# Designing a minibinder against an archaeal DUF126 protein

Our target is a DUF126 domain-containing protein from Archaea, and the sequence we use may be just one domain of it.

Target sequence: MTKRIEGRVIVSWEEPLTGRVIKYTKKVSFLGDIDPSTGKAIRTLDKKQRKIANKILFFPGSKGSTVGSAVLYGLAKRGKAPKLIVTPKPDLVTMGGTIFGEIPTLKISTDSFELVDDGEQARAYVKGNKGIIEVGG

We begin with a helical minibinder of 81 residues.

Starting binder: SEELLRELKAALTHLVSVIKRNYVVKNKRDLRLLEEVIKNSKSAEELIERVYELKRRSKDKPFRKLFHFIADYIEEQIENA

Structure prediction before any mutation:
């Protein structure tokens, strides 16, 4: 079954995005959980130690730190950021990193976050000030 | 109201510090204007109104997005106060 969720755009994008979902259920520390040069997640966050580059990344919230925000910015400048960031709880400092890093970013509801499963294929597009994510197939 | 304003100013001042220290920002003018708005606003309501003004007049794409997000953040904090 295809699931459709929508949210409010924080950082818009032009062409539809497609990608594999990485969904974390614990808060992410971009400082401590993500390798700043490769974008690889540590085992305690992600048993598969996947790289977040070019993925559609869902997380429930982040530990908004100065250094974590800079990690996201740096990954973006090296072409290793997520293709799209999706969260119900965008914090001020982390979103500064996505805005200046020009990483597509969407705020969704907690209910919508619960509907998405890790590893699914998704397609995301912008309609006005809303972002639409079609998950699964 | 006074507690909310202090908390908002602290959070936004921290955000400005992060931007200054960690990102390559060519548009120093919009950043300076934001700092002035944070410093000089006398209420949360004035703060959000002046941030909307910054958004409307800015021609810098990242700063327009930043001001839009900041305004939404402030509005949410006011509603939850």
């Amino acid at each position: 079954m295809t699931k459709r969720i929508e949210g409010r755009v924080i950082v818009s994008w032009e062409e539809p995005l497609t990608g594999r979902v990485i969904k974390y259920t614990k808060k992410v520390s971009f400082l401590g959980d993500i390798d700043p040069s490769t974008g690889k997640a540590i085992r305690t966050l992600d048993k598969k130690q996947r790289k977040i580059a070019n993925k559609i990344l869902f997380f429930p919230g982040s530990k908004g730190s100065t250094v974590g925000s800079a990690v996201l910015y740096g990954l973006a400048k090296r072409g290793k950021a997520p293709k799209l960031i999706v969260t119900p709880k965008p914090d001020l400092v982390t979103m500064g990193g996505t805005i200046f890093g020009e990483i597509p970013t969407l705020k969704i509801s907690t209910d919508s976050f619960e509907l998405v499963d890790d590893g699914e294929q998704a397609r995301a597009y912008v309609k006005g000030n809303k972002g639409i994510i079609e998950v699964g197939g | 109201s006074e507690e909310l304003l202090r908390e908002l100013k602290a959070a936004l001042t921290h955000l400005v510090s992060v931007i200054k220290r960690n990102y390559v920002v060519k548009n120093k003018r919009d950043l300076r204007l934001l700092e002035e708005v944070i410093k000089n606003s006398k209420s949360a309501e004035e703060l959000i109104e002046r941030v909307y003004e910054l958004k409307r007049r800015s021609k810098d794409k990242p700063f327009r997005k930043l001001f839009h997000f900041i305004a939404d953040y402030i509005e949410e904090q006011i509603e939850n106060a």

The site on the target is largely helical. One stretch supplies Thr66, Ser69, Ala70 and Tyr73, and another supplies Leu92, Val93, Met95, Gly96, Gly97, Ile99 and Phe100. Strands add Arg8, Ile10 and Lys107, while loops add Pro90 and Glu102. The binder meets this surface with helix 1, the loop after it, and helix 4.

Every structure here, and every verdict on whether binding rises, falls or holds, comes from computation rather than measurement. Each variant makes one substitution in the binder and is compared with the incumbent, the best design up to that point.

## 1. Asp72Glu

Next to the starting design, our first incumbent, the Asp72Glu variant is predicted to bind about equally well. The binder's Asp72, in helix 4, forms a salt bridge with the target's Arg8. Glutamate carries the same charge on a longer arm and forms the same bridge, so the extra reach seems to add little. We keep aspartate.

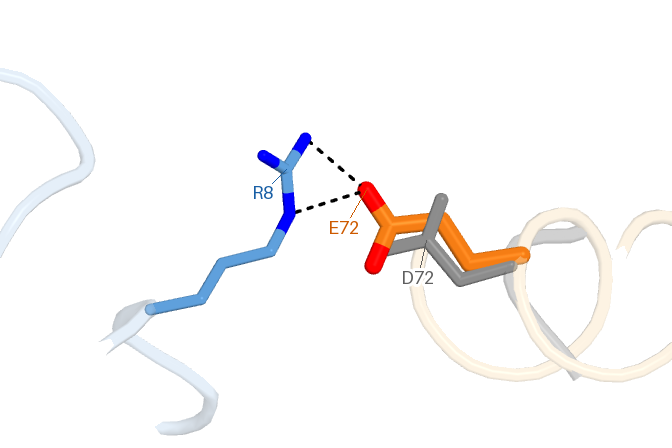
Binder Asp72Glu beside target Arg8, with the old side chain in gray, the new one in orange and the target's residues in blue. In every panel, a dashed line is a polar contact in that particular model; the discussion ignores those that don't recur across predictions.

## 2. Pro62Val

Pro62Val likely makes a much tighter binder than the incumbent. Proline at this helix 4 position touches the target's Phe100. Valine keeps that contact and also reaches the target's Ile99 and Glu102. Its branched, nonpolar side chain plausibly covers this hydrophobic patch more fully, and it restores a backbone NH, which proline lacks. This variant becomes the incumbent.

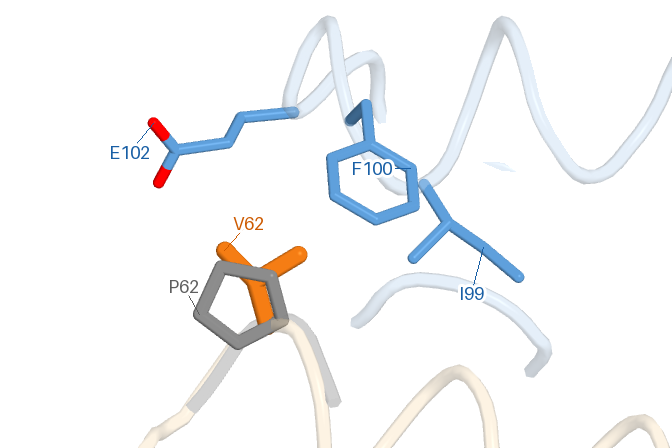
Binder Pro62Val with target Ile99, Phe100 and Glu102.

## 3. Phe69Tyr

The model suggests that Phe69Tyr leaves affinity about where it was. The binder's Phe69, in helix 4, lies against the target's Ile10, Leu92, Met95 and Ile99, and tyrosine meets the same residues. The ring appears to do the work, with the added hydroxyl finding no hydrogen bond on the target. Phenylalanine stays.

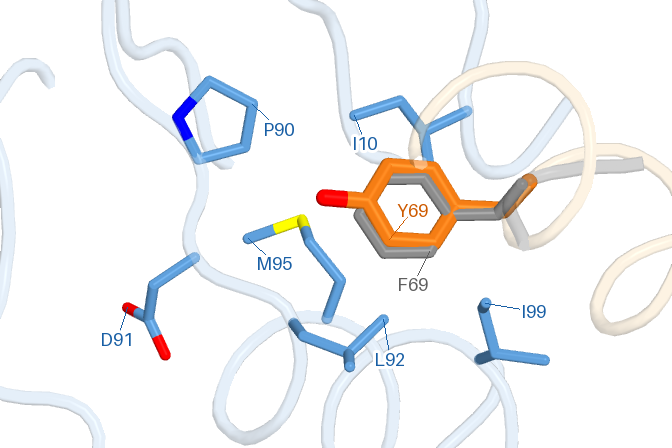
Binder Phe69Tyr among target Ile10, Pro90, Asp91, Leu92, Met95 and Ile99.

## 4. Leu66Phe

Compared with the incumbent, Leu66Phe gives much the same predicted binding. Either side chain, projecting from helix 4, rests on the target's Ile99 and Phe100. The larger ring finds no new partner, and elsewhere the binder's Leu12 loses contact with the target's Leu92. Leucine seems sufficient for this patch, and we retain it.

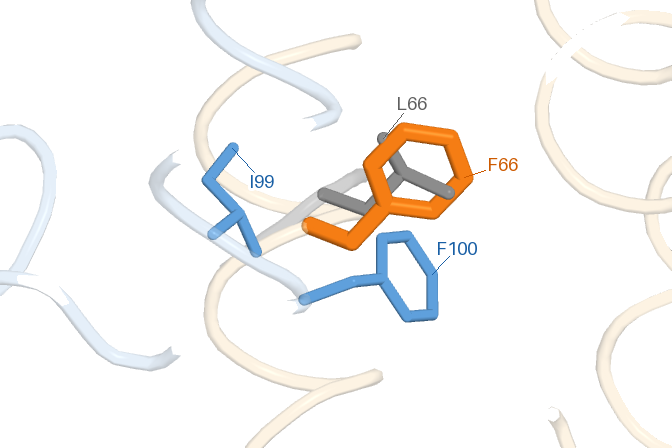
Binder Leu66Phe with target Ile99 and Phe100.

## 5. Tyr23Phe

Tyr23Phe is expected to tighten binding relative to the incumbent. The binder's Tyr23 sits in the loop after helix 1 and lies against the target's Tyr73, Gly96, Gly97 and Phe100. It also makes hydrogen bonds to the target's Ser69 and the backbone of Gly97. Phenylalanine gives up those bonds but still touches all of these residues.

Why might losing hydrogen bonds help? A hydroxyl must shed water to enter an interface, and its new bonds may not repay that cost here. The glycines, having no side chains, probably leave a surface that suits a plain flat ring. Phe23 joins Val62 in the new incumbent.

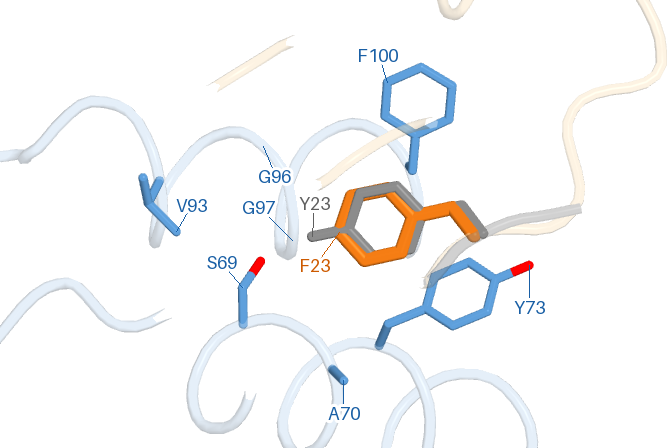
Binder Tyr23Phe among target Ser69, Ala70, Tyr73, Val93, Gly96, Gly97 and Phe100.

## 6. Ile19Phe

The model suggests that Ile19Phe leaves affinity far lower than before. The binder's Ile19, in helix 1, touches the target's Phe100, and phenylalanine adds the target's Gly96.

But look along the helix. The binder's His14 gains a hydrogen bond to the target's Thr66, and the binder's Leu15 picks up the target's Val93. Meanwhile, the binder's Val18 loses contact with that threonine, and its Asn22 loses a hydrogen bond to the threonine's backbone. We can infer that the bulky ring pushes helix 1 into a poorer fit. Isoleucine remains.

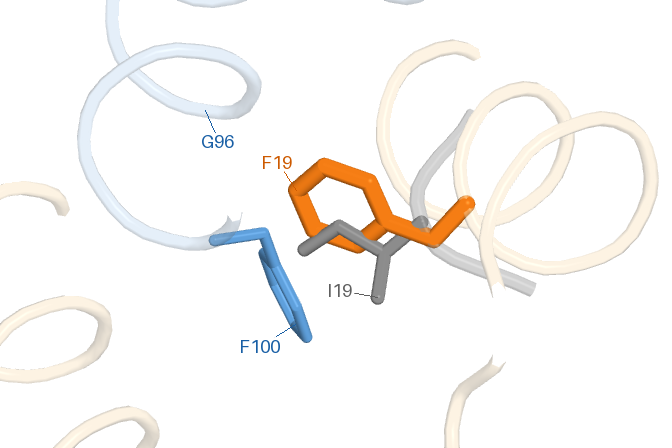
Binder Ile19Phe with target Gly96 and Phe100.

## 7. Phe63Lys

Next to the incumbent, the Phe63Lys variant is predicted to bind worse. The binder's Phe63, in helix 4, meets the target's Phe100, whereas lysine makes no lasting contact with the target. A flexible, charged side chain probably favors water over that aromatic surface, leaving part of it uncovered. We keep the ring.

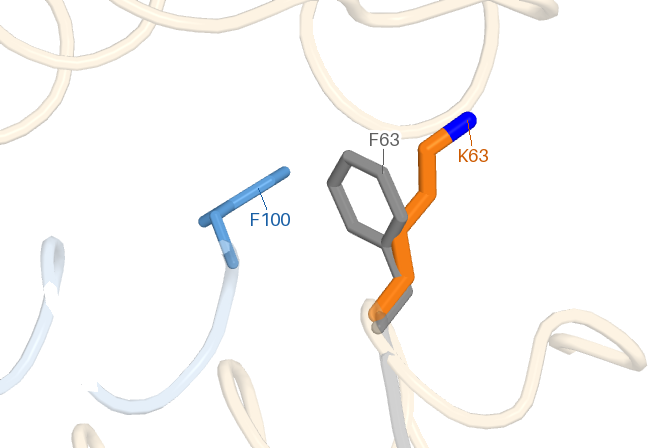
Binder Phe63Lys beside target Phe100.

## 8. Leu15Gly

Leu15Gly likely makes a much looser binder than the incumbent. From helix 1, the binder's Leu15 rests against the target's Leu92, and glycine has no side chain to replace it. Farther away, the binder's Val24 loses its backbone hydrogen bond to the target's Tyr73. Glycine also tends to destabilize helices, so the loss may reflect both a hydrophobic gap and a less secure helix 1. Leucine stays.

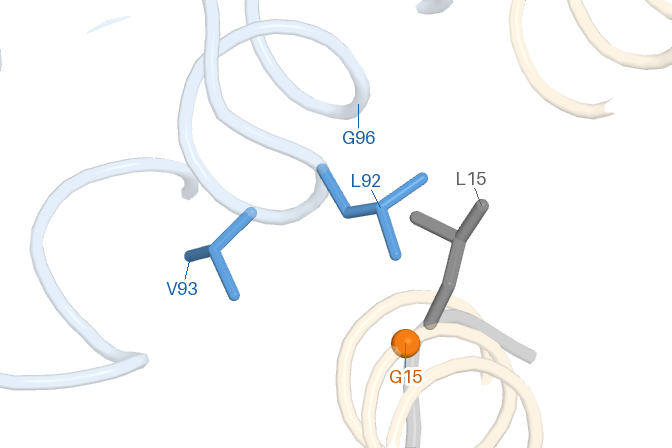
Binder Leu15Gly with target Leu92, Val93 and Gly96.

## 9. Leu33Asn

The model suggests that Leu33Asn leaves affinity essentially unchanged. This position lies in the binder's helix 2, and neither leucine nor asparagine holds any persistent contact with the target. That is probably why a switch from nonpolar to polar matters so little. The incumbent stands.

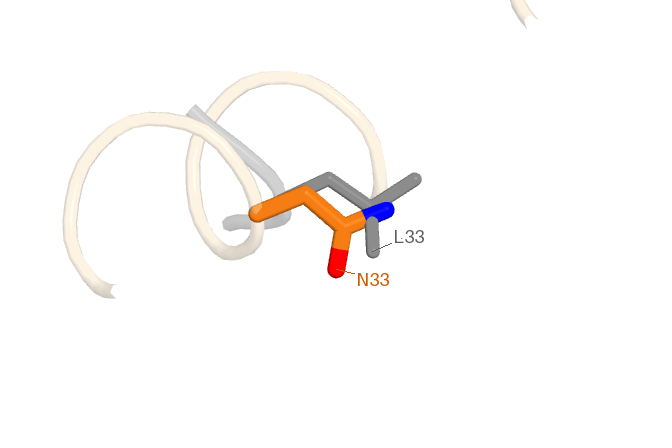
Binder Leu33Asn, with no target residue close enough to be drawn.

## 10. Phe23Leu

Set against the incumbent, Phe23Leu shows weaker predicted binding. In the binder's loop, leucine still touches the target's Tyr73 and Phe100, but it loses the Ser69, Gly96 and Gly97 contacts that phenylalanine makes. The binder's Val24 and Val25 gain contacts with the target's Tyr73 and Phe100, respectively, apparently without making up the difference.

Taken with the tyrosine comparison, this suggests that the position wants both a nonpolar side chain and the breadth of a ring. Phe23 is retained.

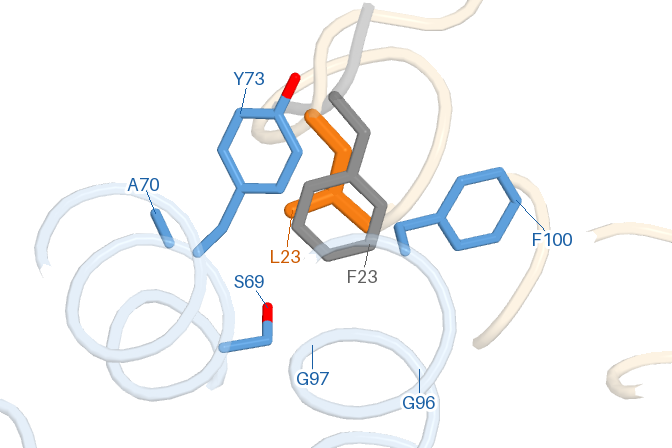
Binder Phe23Leu among target Ser69, Ala70, Tyr73, Gly96, Gly97 and Phe100.

## 11. Asp72Glu

Asp72Glu, now made alongside Val62 and Phe23, likely leaves the binder neither tighter nor looser. Both acids again form the salt bridge from helix 4 to the target's Arg8, and this time the binder's Val25 also gains contact with the target's Phe100. The arginine seems to accept either length of side chain. Aspartate stays.

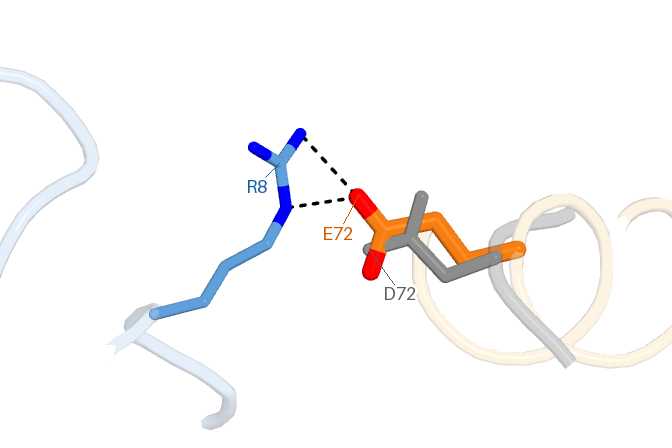
Binder Asp72Glu beside target Arg8.

## 12. Val25Leu

The model suggests that Val25Leu lowers affinity for the target. The binder's Val25, in the loop after helix 1, only grazes the target's Phe100, while leucine makes a fuller contact. That alone would sound favorable, so the contacts do not explain the result. The loop may accommodate the longer side chain less comfortably. We keep valine.

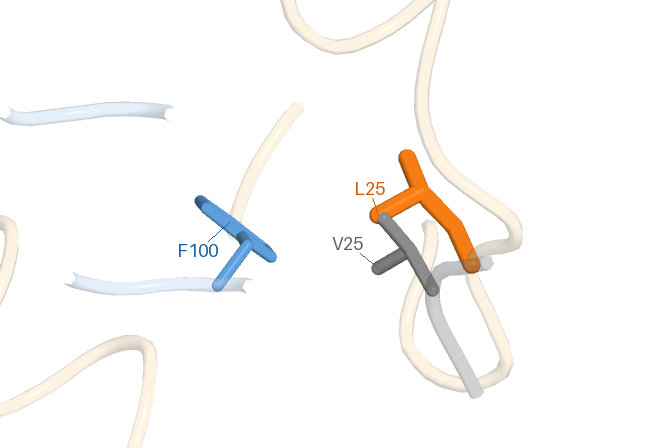
Binder Val25Leu beside target Phe100.

## 13. Phe69Tyr

Next to the incumbent, which now includes Phe23, the Phe69Tyr variant is predicted to bind about equally well. Both rings reach from helix 4 to the target's Ile10, Leu92, Met95 and Ile99. Notice that a hydroxyl appears neutral here, although removing one is favored at binder position 23. Its effect presumably depends on its surroundings. Phe69 remains.

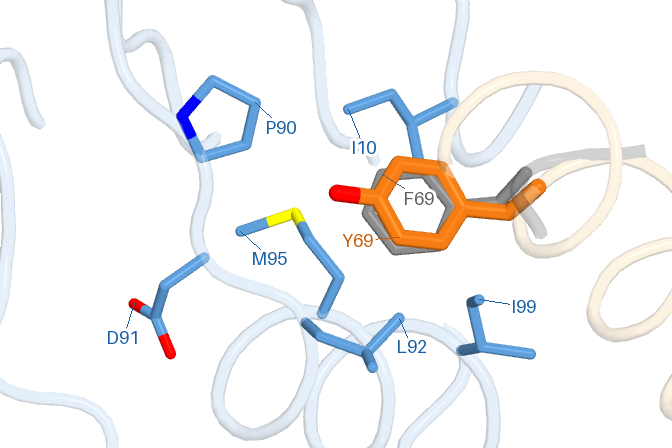
Binder Phe69Tyr among target Ile10, Pro90, Asp91, Leu92, Met95 and Ile99.

## 14. Ala11Ser

Ala11Ser likely makes the binder neither tighter nor looser than the incumbent. At this helix 1 position, alanine and serine both just brush the target's Leu92, although the binder's neighboring Leu12 loses its contact with that residue. We seem to be at the rim of the interface, where a small polar group costs little. Alanine stays.

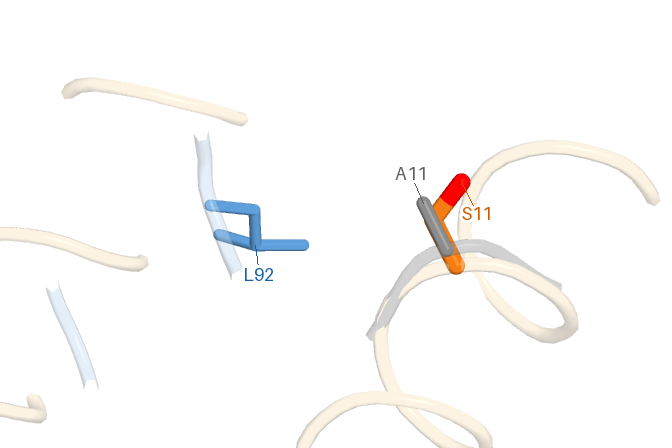
Binder Ala11Ser beside target Leu92.

## 15. Lys65Asn

The model suggests that Lys65Asn leaves affinity higher than before. The binder's Lys65, in helix 4, only skims the target's Ile10, Val11, Ser12 and Ile99. Asparagine is similarly marginal and no longer reaches the serine. Elsewhere, the binder's Asp72 adds close packing to its salt bridge with the target's Arg8.

These small changes do not clearly explain the gain. One possibility is that a long, positively charged side chain is unwelcome beside this mostly nonpolar patch, not far from the arginine. Asn65 joins Phe23 and Val62 in the new incumbent.

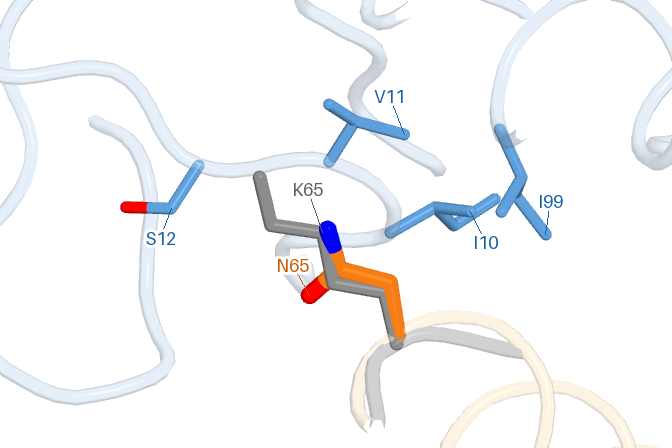
Binder Lys65Asn with target Ile10, Val11, Ser12 and Ile99.

## 16. Leu15Trp

Compared with the incumbent, Leu15Trp is predicted to bind less well. Leucine in helix 1 touches the target's Leu92. Tryptophan keeps that contact, hydrogen bonds to the same residue's backbone, and extends to the target's Val93 and Gly96. However, the binder's Val18 loses its own contact with Val93. The double ring may be too large to fit without displacing its neighbor. We keep leucine.

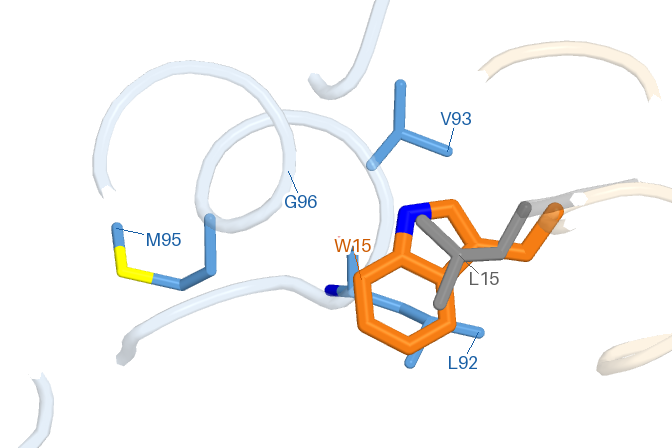
Binder Leu15Trp among target Leu92, Val93, Met95 and Gly96.

## 17. Tyr73Asn

Tyr73Asn is expected to leave binding about level with the incumbent's. This is the binder's own Tyr73, in helix 4, and both it and asparagine touch the target's Leu92. Elsewhere, the binder's Leu12 leaves that leucine, its Asn22 loses the hydrogen bond to the backbone of the target's Thr66, and its Asp72 sits less closely against the target's Arg8. Those losses barely register in the outcome, and the ring seems dispensable. The incumbent is unchanged.

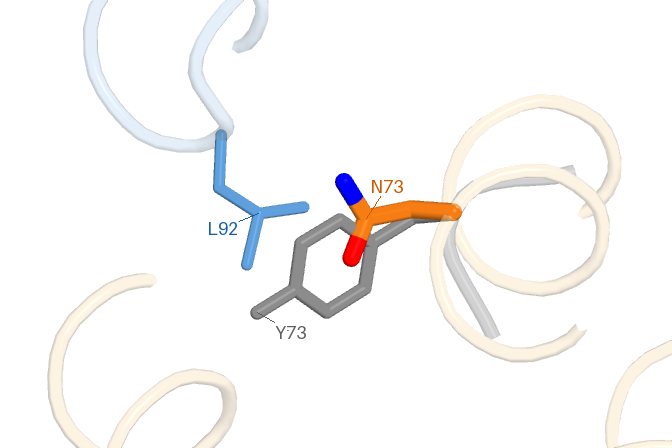
Binder Tyr73Asn beside target Leu92.

## 18. Leu15Phe

The model suggests that Leu15Phe leaves affinity about where it was. Phenylalanine keeps leucine's contact from helix 1 to the target's Leu92 and adds the target's Val93 and Gly96. Unlike tryptophan, it does so without costing the binder's Val18 a contact. We can infer a size window, with glycine too small, tryptophan too large, and leucine and phenylalanine both inside it. Leucine stays.

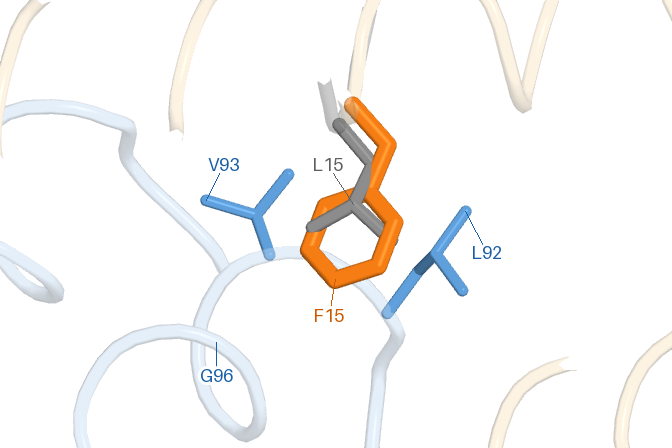
Binder Leu15Phe with target Leu92, Val93 and Gly96.

## 19. Ala11Glu

Next to the incumbent, the Ala11Glu variant is predicted to bind about equally well. Where alanine in helix 1 only grazes the target's Leu92, glutamate lies against it, and the binder's Asn22 gains a hydrogen bond to the target's Ser69. As with serine, the position behaves like a tolerant rim, perhaps because a polar tip can stay in water. We retain alanine.

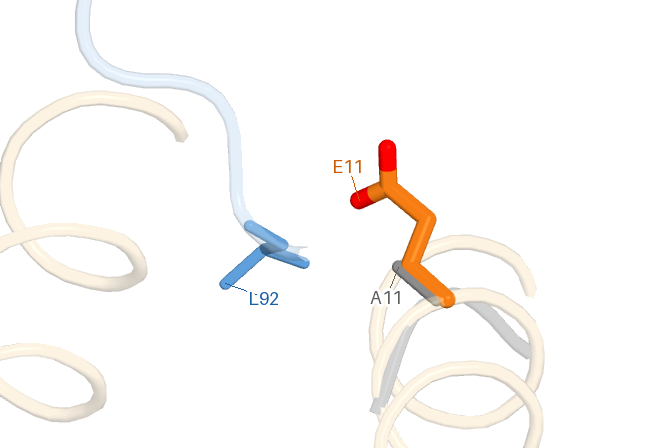
Binder Ala11Glu beside target Leu92.

## The final design

The best design overall is variant 15, which carries Tyr23Phe, Pro62Val and Lys65Asn. It is predicted to bind far better than the starting design, and its interface is modelled with confidence.

Final binder: SEELLRELKAALTHLVSVIKRNFVVKNKRDLRLLEEVIKNSKSAEELIERVYELKRRSKDKVFRNLFHFIADYIEEQIENA

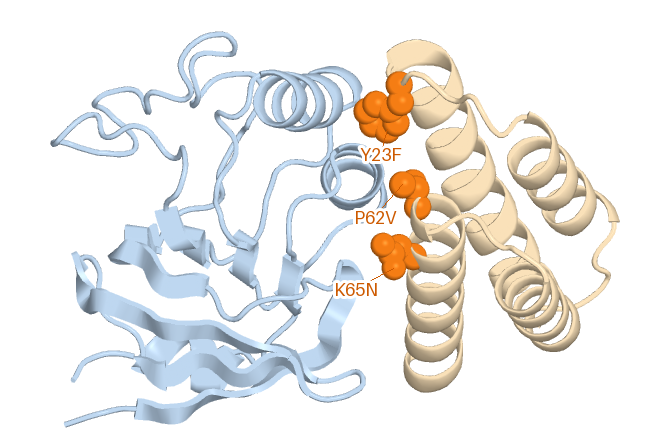
The whole final complex, with the target in pale blue, the binder in pale orange and the side chains that differ from the start as orange spheres.

## What this target wants from a binder

The predictions favor well-fitted nonpolar cover around the target's Ile99 and Phe100. On the binder, that means valine rather than proline at position 62, the largest single gain, with phenylalanine rather than lysine at 63 and leucine or phenylalanine at 66. Over the target's Gly96 and Gly97, they favor phenylalanine at binder position 23, ahead of both tyrosine and leucine.

Around the target's Leu92, the predictions favor leucine or phenylalanine at binder position 15 and accept either phenylalanine or tyrosine at 69. At the edges, either acid at binder position 72 pairs with the target's Arg8, and asparagine is preferred to lysine at 65. The binder's Glu76 bridges to the target's Lys107, though no variant tests its worth. Binder positions 11, 33 and 73 tolerate the polar substitutions tried.

What the predictions disfavor is stripping away hydrophobic contact, as with glycine at binder position 15, or adding bulk in the wrong place, as with tryptophan at 15, phenylalanine at 19 or leucine at 25. Each of those larger side chains touches more of the target, yet each lowers predicted affinity. On this surface, the predictions favor a side chain that fits over one that simply reaches farther.